# Designing a nanobody against a DUF4258 domain-containing protein

Target, a DUF4258 domain-containing protein: MIYFQVKTPLGFFVSTTRAYWNRIITLKHPSMRGSEDNVQKTLSYPDEIRRSRQDKNVLLFYKRYGSIFICVVIRWHNNRGFIITTYKTTKIKEGESIWQK

Starting nanobody, numbered sequentially along the chain: QVQLVESGGGVVQPGRSLRLSCAASGSDFSIIIGGWYRQAPGKQRELVASIRSFGGITNYADSVKGRFTISRDNSKNTMYLQMNSLKPEDTAVYYCYAKALYQSSSGEVVVDDYWGQGTQVTVSS

Predicted structure:
């Protein structure tokens, strides 16, 4: 069951399920608990989108929030995206830039 | 892969209008940026207009501002250039351009630039 879905600036949709979101906030990145609105804004209005150098089918969406960024990591397949993980970071180190605000 | 096919070029008198179309085809792709470039004989190819896929943000060369309008129909993967008040200096080969995201046969995400073959626009009395 889809928890939320958003349209990105590249025109494709990105989604997650409640089960998968709960996995992110309980097992991977508890600091993202309650950040659904900011994750959706990062996907809809990113500052930068990068193609992962490590994973051939992955895109990274970055948006600045004060002194930190939110990164939303998606798997891209058949012109649709699925959230793999999301986290807060002070540095952008991964990927090749393909789109900037 | 993405293929771009232009149409709508021709010979017109000064002050007239033309509408160029660019149809993009391929499987499971997204256009990041679409655009039109032109090249007159003996000159370098120059940007005429560009449009981003989301938000509709456009950019125009100073020489065409107010006369040309770029637009997209995302449902048809088609981009247009409406050229009004044409001048002899607009005479050139017009090239459709796209930067696109697509998935290779091996499943890899690829970002690449694509060009049409060009369509001639001649503005002459």
């Amino acid at each position: 069951m889809i928890y939320f879905q958003v349209k990105t600036p590249l025109g494709f949709f990105v989604s997650t399920t409640r089960a998968y979101w709960n996995r992110i906030i309980t097992l991977k990145h508890p600091s993202m608990r309650g950040s659904e609105d900011n994750v959706q804004k990062t996907l809809s209005y990113p500052d930068e989108i990068r193609r992962s150098r490590q994973d051939k089918n992955v895109l990274l969406f970055y948006k600045r929030y004060g002194s930190i960024f939110i990164c939303v990591v998606i798997r891209w397949h058949n012109n649709r995206g699925f959230i793999i993980t999301t986290y807060k970071t002070t540095k952008i180190k991964e990927g090749e830039s393909i789109w900037q605000k | 892969q993405v293929q771009l096919v232009e149409s709508g070029g021709g010979v017109v008198q000064p002050g007239r209008s033309l509408r160029l179309s660019c149809a993009a085809s391929g499987s499971d792709f997204s256009i990041i940026i679409g655009g039109w470039y032109r090249q007159a004989p003996g000159k370098q190819r120059e940007l005429v207009a560009s449009i981003r896929s989301f938000g509709g943000i456009t950019n125009y060369a100073d020489s065409v501002k107010g006369r040309f309008t770029i637009s997209r129909d995302n449902s048809k993967n088609t981009m247009y250039l409406q050229m009004n008040s044409l001048k002899p200096e607009d005479t050139a080969v017009y090239y459709c351009y796209a930067k696109a995201l697509y998935q290779s046969s091996s499943g890899e995400v690829v970002v690449d630039d694509y060009w049409g073959q060009g369509t001639q626009v001649t503005v002459s009395s």

All structures and binding outcomes here are predictions from modeled complexes, not measurements.

## S to I at position 30, L to Y at position 101

The binder's S30, in CDR1, hydrogen-bonded to target N79, and its L101, in CDR3, packed against target W76. The mutant was predicted to bind far more weakly than the starting design, which remained the running best. No reliable pose emerged. Isoleucine lacks serine's hydroxyl and tyrosine needs more room than leucine, so either substitution could have been responsible.

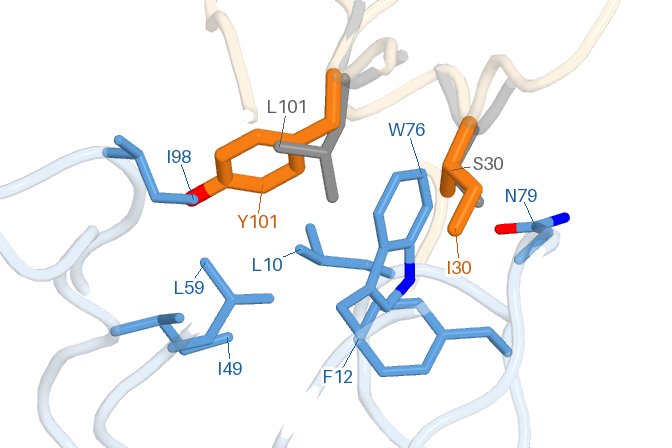
L to Y at 101 and S to I at 30, overlaid on the earlier pose near target L10, F12, W76 and N79, with old side chains gray, new ones orange and target residues blue. The close-ups each come from a single predicted structure, whose polar contacts are dashed; the text follows the consensus of the predictions, so the two can differ.

## F to H at position 54, V to I at position 109

In CDR2, F54 rested on target P9 and Y45, with a backbone hydrogen bond to P9. In CDR3, V109 lay against target R51, N57 and W76, and its backbone bonded to R51 and K56. These substitutions were predicted to stabilize the complex, and both were carried forward. H54 stayed on P9 and bonded to its backbone through the side chain. I109 kept valine's contacts and also reached target V58 and L59. Fuller hydrophobic packing plausibly helped, though histidine may have contributed too.

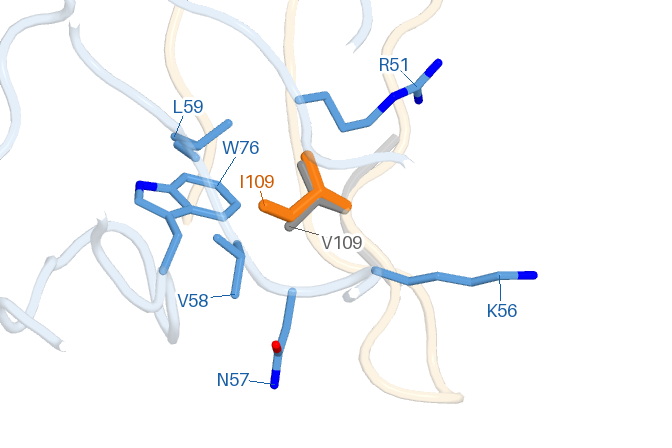
V to I at 109, with target R51, K56, N57, V58, L59 and W76.

## Q to R at position 103, E to R at position 108

Both positions lie in CDR3, where Q103 hydrogen-bonded to target H77 and the W76 backbone, and E108 leaned on target K56. Tighter binding was predicted, making this mutant the running best. R103 packed on W76 and bonded to target N57 and the backbones of K56 and W76. Arginine's reach and hydrogen-bond donors may have outweighed the placement of R108 near the like-charged target R51. CDR1 also gained bonds to the target backbone, while the binder's R52 lost contacts.

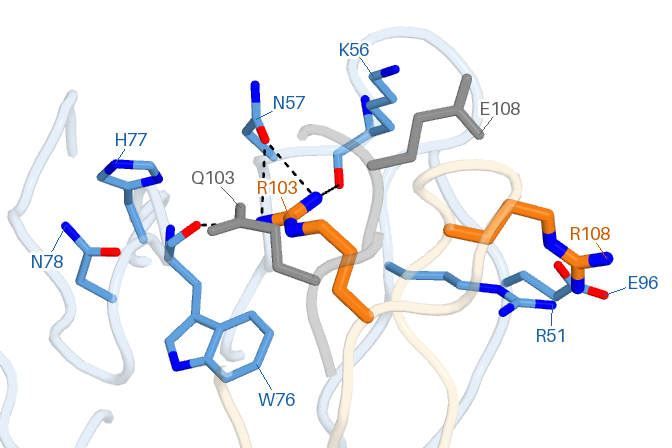
Q to R at 103 and E to R at 108, with target R51, K56, N57, W76 and H77.

## S to D at position 30, Y to R at position 102

S30 now hydrogen-bonded to the backbone of target L10, G11 and F12, while Y102 in CDR3 only grazed target W76. The pair was predicted to destabilize the complex severely and was dropped. The mutant had no dependable pose. Aspartate cannot ordinarily donate a hydrogen bond as serine does, a possible cause, although the arginine could not be cleared.

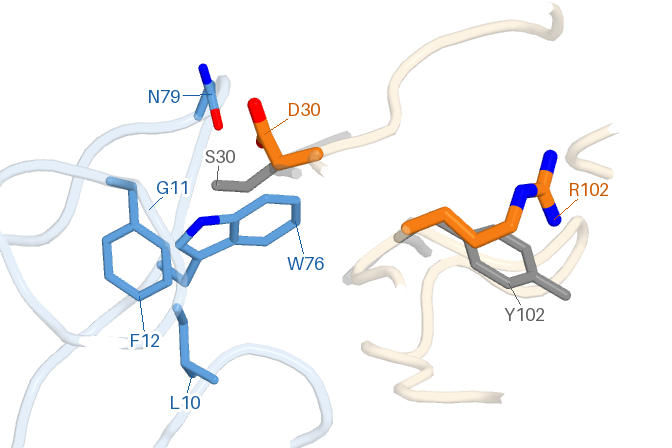
S to D at 30 and Y to R at 102, with target L10, G11, F12, W76 and N79.

## L to P at position 101, R to Y at position 108

L101 sat against a hydrophobic patch formed by target L10, F12 and W76, and R108 lay near target R51. Predicted binding was much weaker, so the running best stood. The binder could not be placed with confidence. Proline restricts the backbone and lacks leucine's reach, which may have disrupted the patch, but tyrosine's share was unknown.

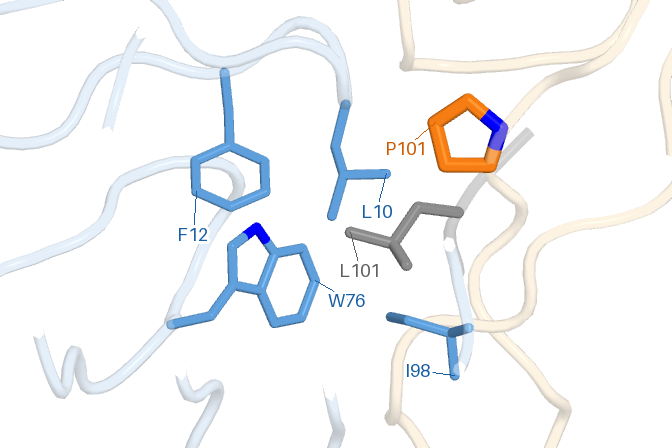
L to P at 101, with target L10, F12, W76 and I98.

## R to A at position 103, I to Y at position 109

R103 bridged target K56, N57 and W76. I109 packed against target N57, L59 and W76 and made a backbone bond to R51. This mutant was predicted to bind much more weakly and was set aside. Its pose was too uncertain to interpret. Alanine cannot supply arginine's side-chain bonds, and tyrosine may have fitted poorly in isoleucine's place.

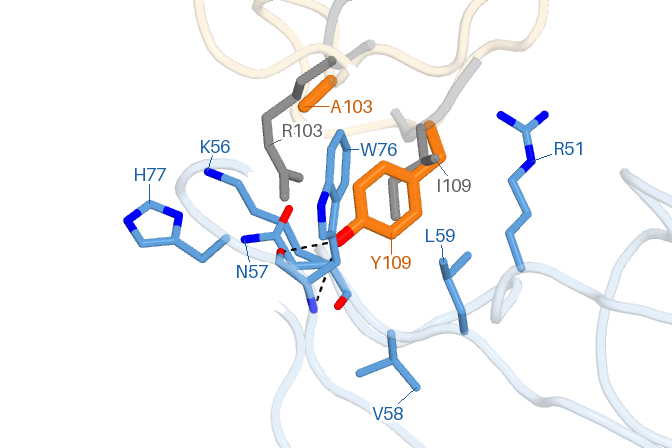
I to Y at 109 and R to A at 103, with target R51, K56, N57, L59 and W76.

## L to G at position 101, Y to F at position 102

L101 covered target L10, F12 and W76, whereas its neighbor Y102 scarcely met W76. A large destabilization was predicted, and neither substitution was kept. No trustworthy pose was obtained. Losing the entire leucine side chain seemed a likelier cause than losing a peripheral hydroxyl.

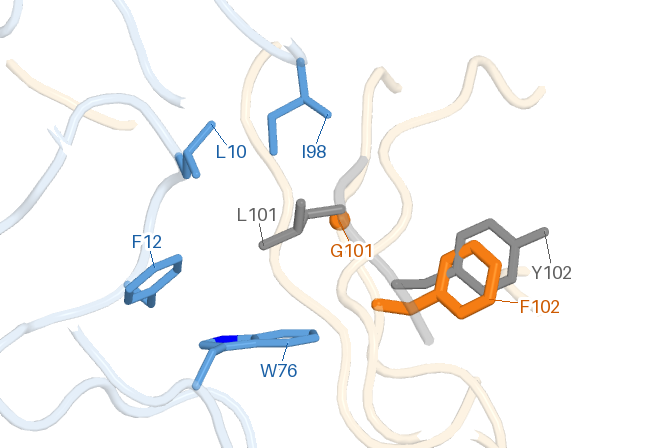
L to G at 101 and Y to F at 102, overlaid on the earlier pose beside target L10, F12 and W76.

## G to M at position 34, A to V at position 100

Neither G34 in CDR1 nor A100 in CDR3 touched the target consistently. The mutant was predicted to bind more tightly and became the running best. M34 and V100 made no steady target contact either, so the interface did not explain the gain. The larger side chains might have supported the loops from within the nanobody.

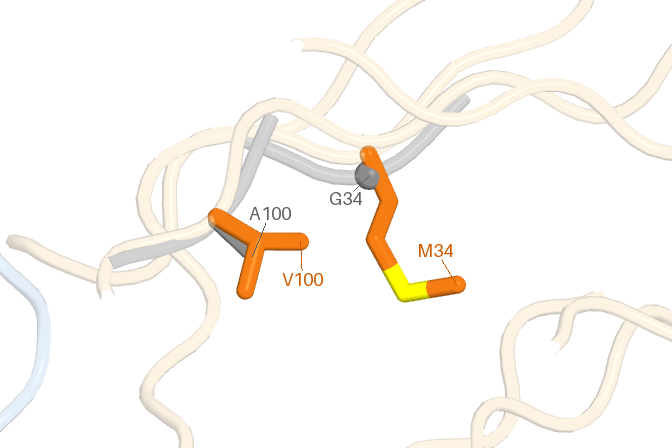
G to M at 34 and A to V at 100, with no target residue close enough to draw.

## R to K at position 103, R to Q at position 108

R103 packed on target W76 and bonded to its backbone and to N57, while R108 remained near target R51. Predicted binding was essentially unchanged, and both arginines stayed. K103 kept the N57 bond and W76 packing but lost the backbone bond. Q108 rested on R51 without charge repulsion. Either both substitutions were mild, or a loss and a gain canceled.

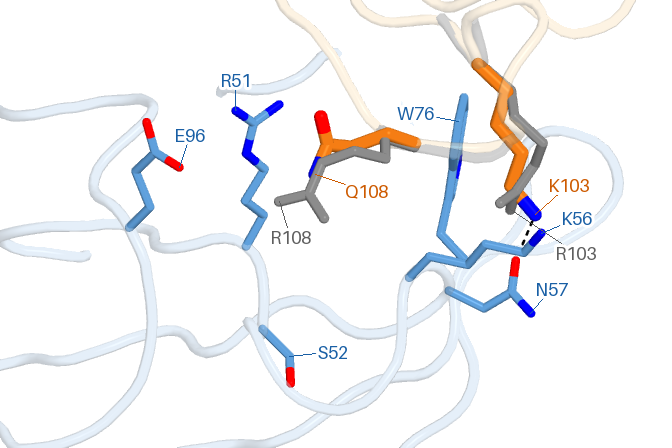
R to K at 103 and R to Q at 108, with target R51, K56, N57 and W76.

## S to L at position 30, V to I at position 111

S30 bonded to the backbone of target L10, G11 and F12, and V111 in CDR3 packed on target I98. These substitutions were predicted to destabilize the complex greatly and were discarded. I111 still touched I98. L30 lay against target F12 and N79 without serine's bonds, and the binder's F29 lost its backbone bond to N79. The damage therefore probably centered on CDR1.

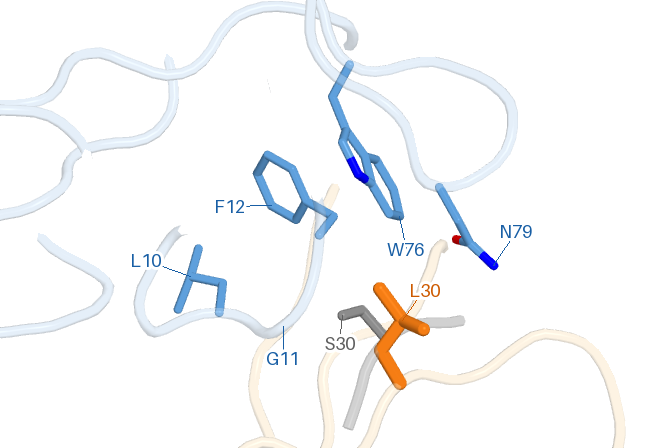
S to L at 30, with target L10, G11, F12 and N79.

## G to D at position 55, S to D at position 104

G55 in CDR2 and S104 in CDR3 had no persistent target contacts. The complex was predicted to be more stable, and both aspartates entered the running best. Neither touched the target steadily, although the binder's S30 regained a bond to target N79. Longer-range attraction to the lysine- and arginine-rich target was possible, but their direct contacts offered no explanation.

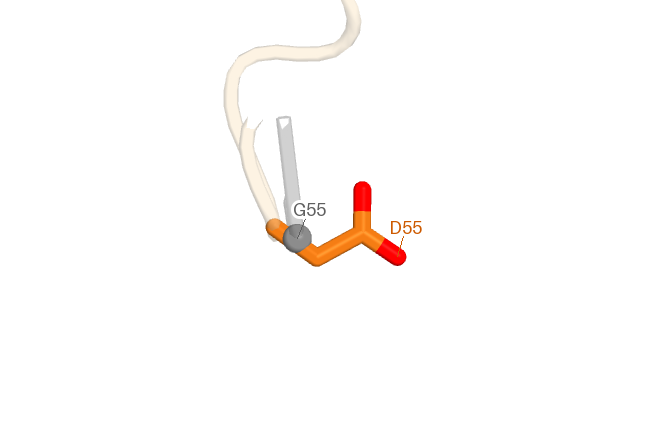
G to D at 55, with no target residue near enough to show.

## L to I at position 101, I to V at position 109

L101 contacted target L10, F12 and W76, and I109 packed on target N57, L59 and W76. The mutant was predicted to bind far more weakly and was not retained. I101 no longer reached F12, V109 no longer reached N57, and the binder's S30 lost its bond to target N79. Both new residues were still hydrophobic, suggesting that exact length and branching mattered at one or both sites.

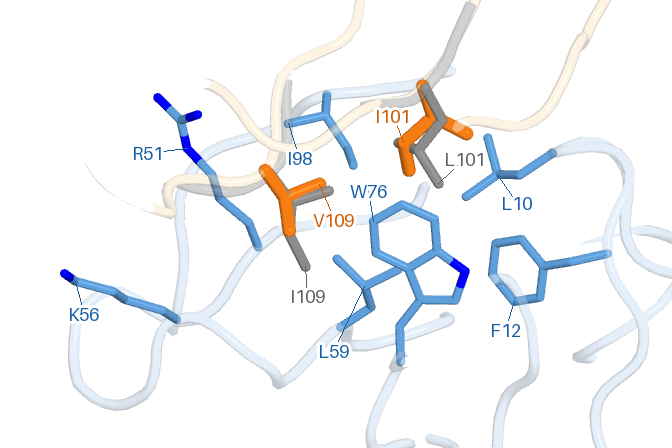
I to V at 109 and L to I at 101, with target L10, F12, L59 and W76.

## S to L at position 30, R to Y at position 108

S30 bonded to target N79 and the backbone of L10 and G11, and R108 sat close to target R51. Much weaker binding was predicted, leaving the running best in place. Y108 leaned on target K56. L30 again exchanged hydrogen bonds for packing on target F12 and N79, and the binder's D28 and F29 lost their bonds to the target loop containing N79. A similar loss with a different partner substitution strengthened the case against leucine at 30.

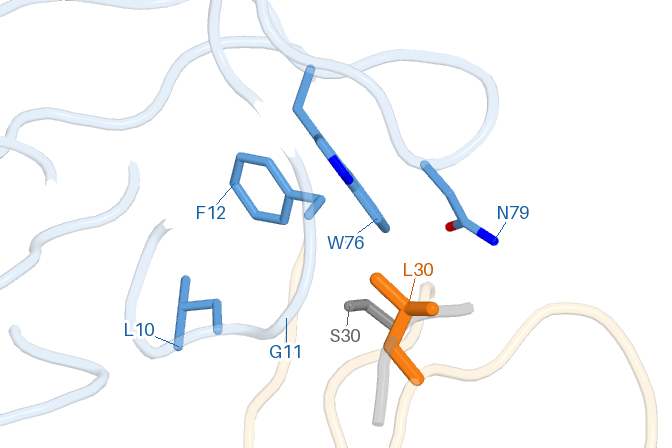
S to L at 30, beside target L10, G11, F12, W76 and N79.

## G to S at position 107, I to T at position 109

G107 in CDR3 brushed target K56, while I109 lay against target N57, L59 and W76. The pair was predicted to destabilize the complex sharply and was rejected. S107 remained marginal. T109 kept the backbone bond to target R51 and added a bond to the K56 backbone, but packed only on W76. The new polar contact apparently could not replace isoleucine's hydrophobic surface.

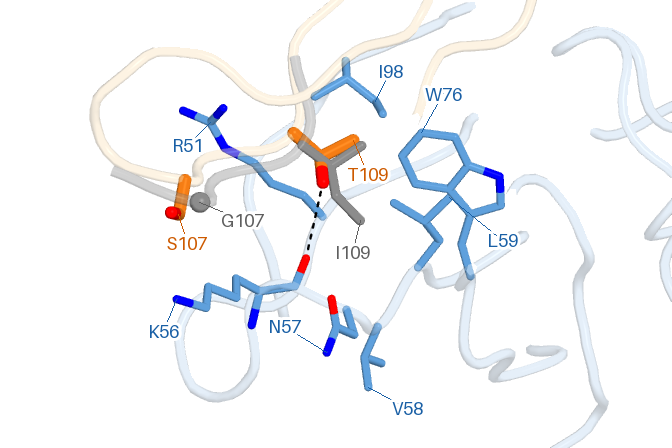
I to T at 109 and G to S at 107, with target R51, K56, N57, L59 and W76.

## I to V at position 32, Y to V at position 102

I32 in CDR1 packed on target L10, and Y102 lightly touched target W76. Predicted stability stayed about level, and the running best was kept. V32 still reached L10, and V102 was as peripheral as tyrosine. Neither site seemed to need the larger side chain.

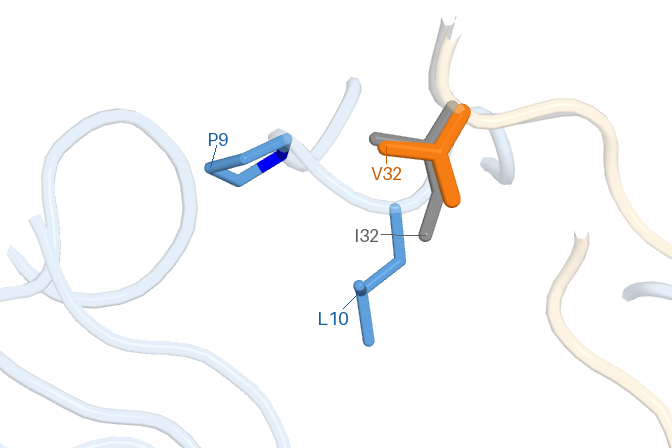
I to V at 32, with target P9 and L10.

## D to I at position 28, I to W at position 109

D28 in CDR1 hydrogen-bonded to the backbone of target N78 and N79, and I109 packed on target N57, L59 and W76. The mutant was predicted to bind more weakly and was not adopted. I28 made no steady contact. W109 kept L59 and W76 and bonded to the target's K56 backbone, but lost N57. The binder's F29 and S30 released target N79, with F29 packing on target F12 and W76 instead. Lost polar anchoring, tryptophan's bulk or both may have shifted the fit.

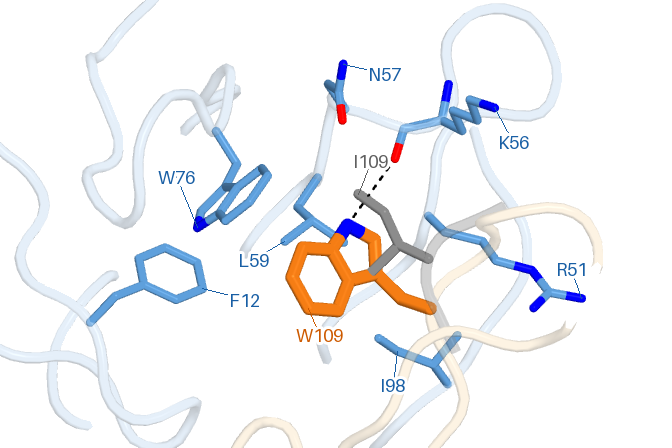
I to W at 109, with target R51, K56, N57, L59 and W76.

## Y to L at position 102, G to S at position 107

Y102 and G107 made only glancing contact with target W76 and K56, respectively. No appreciable change in binding was predicted, so the running best stood. L102 and S107 were equally marginal. This tolerance of S107 pointed to threonine at 109 as the main cause of their earlier joint loss.

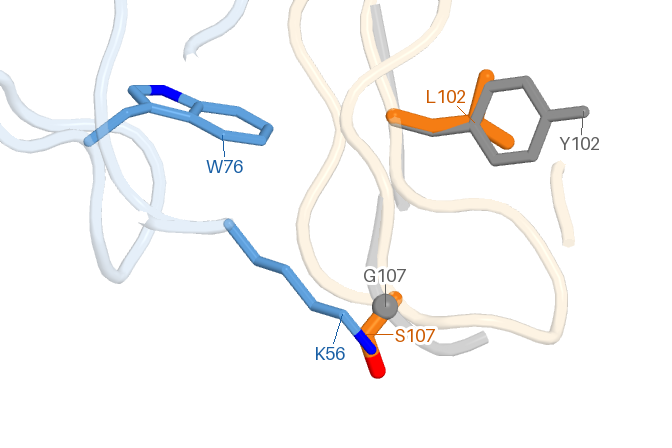
G to S at 107 and Y to L at 102, with target K56 and W76.

## Y to Q at position 102, G to D at position 107

Again, Y102 skimmed target W76 and G107 skimmed target K56. The mutant was predicted to bind about as tightly as the running best and did not replace it. Q102 stayed peripheral, while D107 packed on K56 and formed a salt bridge with it. Such an ion pair may add little when water competes for both charges.

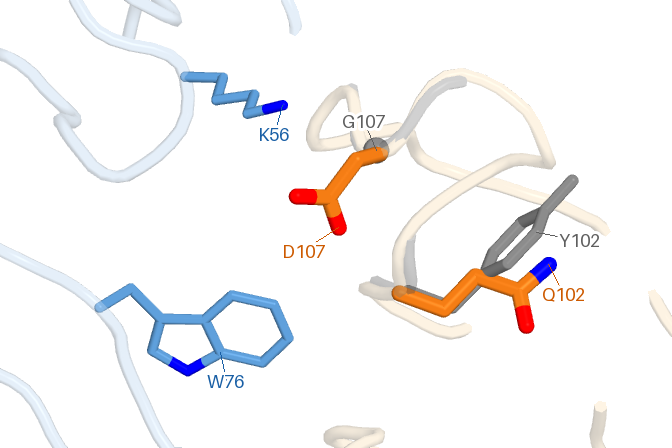
G to D at 107 and Y to Q at 102, with target K56 and W76.

## The final design and what the predictions favor

The overall best was the mutant that introduced D55 and D104, and it also carried M34, H54, V100, R103, R108 and I109. It had a confidently modeled interface and was predicted to bind far more tightly than the starting design.

Final sequence: QVQLVESGGGVVQPGRSLRLSCAASGSDFSIIIMGWYRQAPGKQRELVASIRSHDGITNYADSVKGRFTISRDNSKNTMYLQMNSLKPEDTAVYYCYAKVLYRDSSGRIVVDDYWGQGTQVTVSS

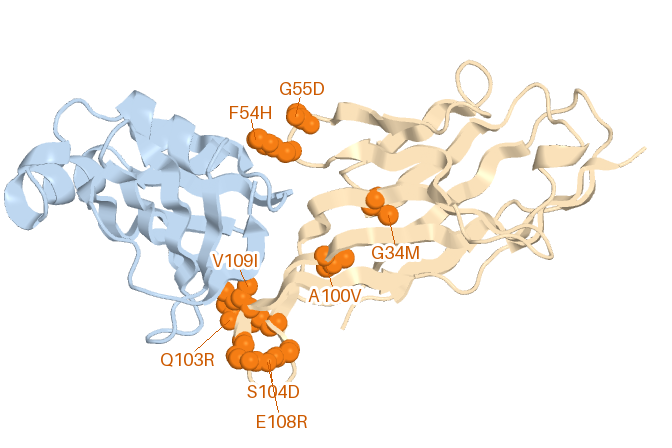
The final complex, with the target pale blue, the binder pale orange and side chains that differ from the start as orange spheres.

The predictions favor a binder that surrounds target W76 with closely fitted CDR3 side chains: leucine at 101, also covering target L10 and F12, and isoleucine at 109, reaching target N57 and L59. Position 103 suits a long, positive hydrogen-bond donor, arginine or possibly lysine, that can reach target N57. In CDR1, the predictions favor a small hydroxyl-bearing serine at 30, with D28 bonding to the target's N78 and N79 backbone. H54 in CDR2 adds backbone bonds to target K7 and S44 and packing around P9.

Binder positions 32, 102, 107 and 108 appeared more permissive. M34, V100, D55 and D104 were favored in pairs, without steady target contacts. Because substitutions always came in pairs, each individual preference remains an inference. The predictions argue most consistently against putting a hydrophobic or acidic residue at 30, changing leucine's shape at 101, or making 109 smaller, polar or aromatic.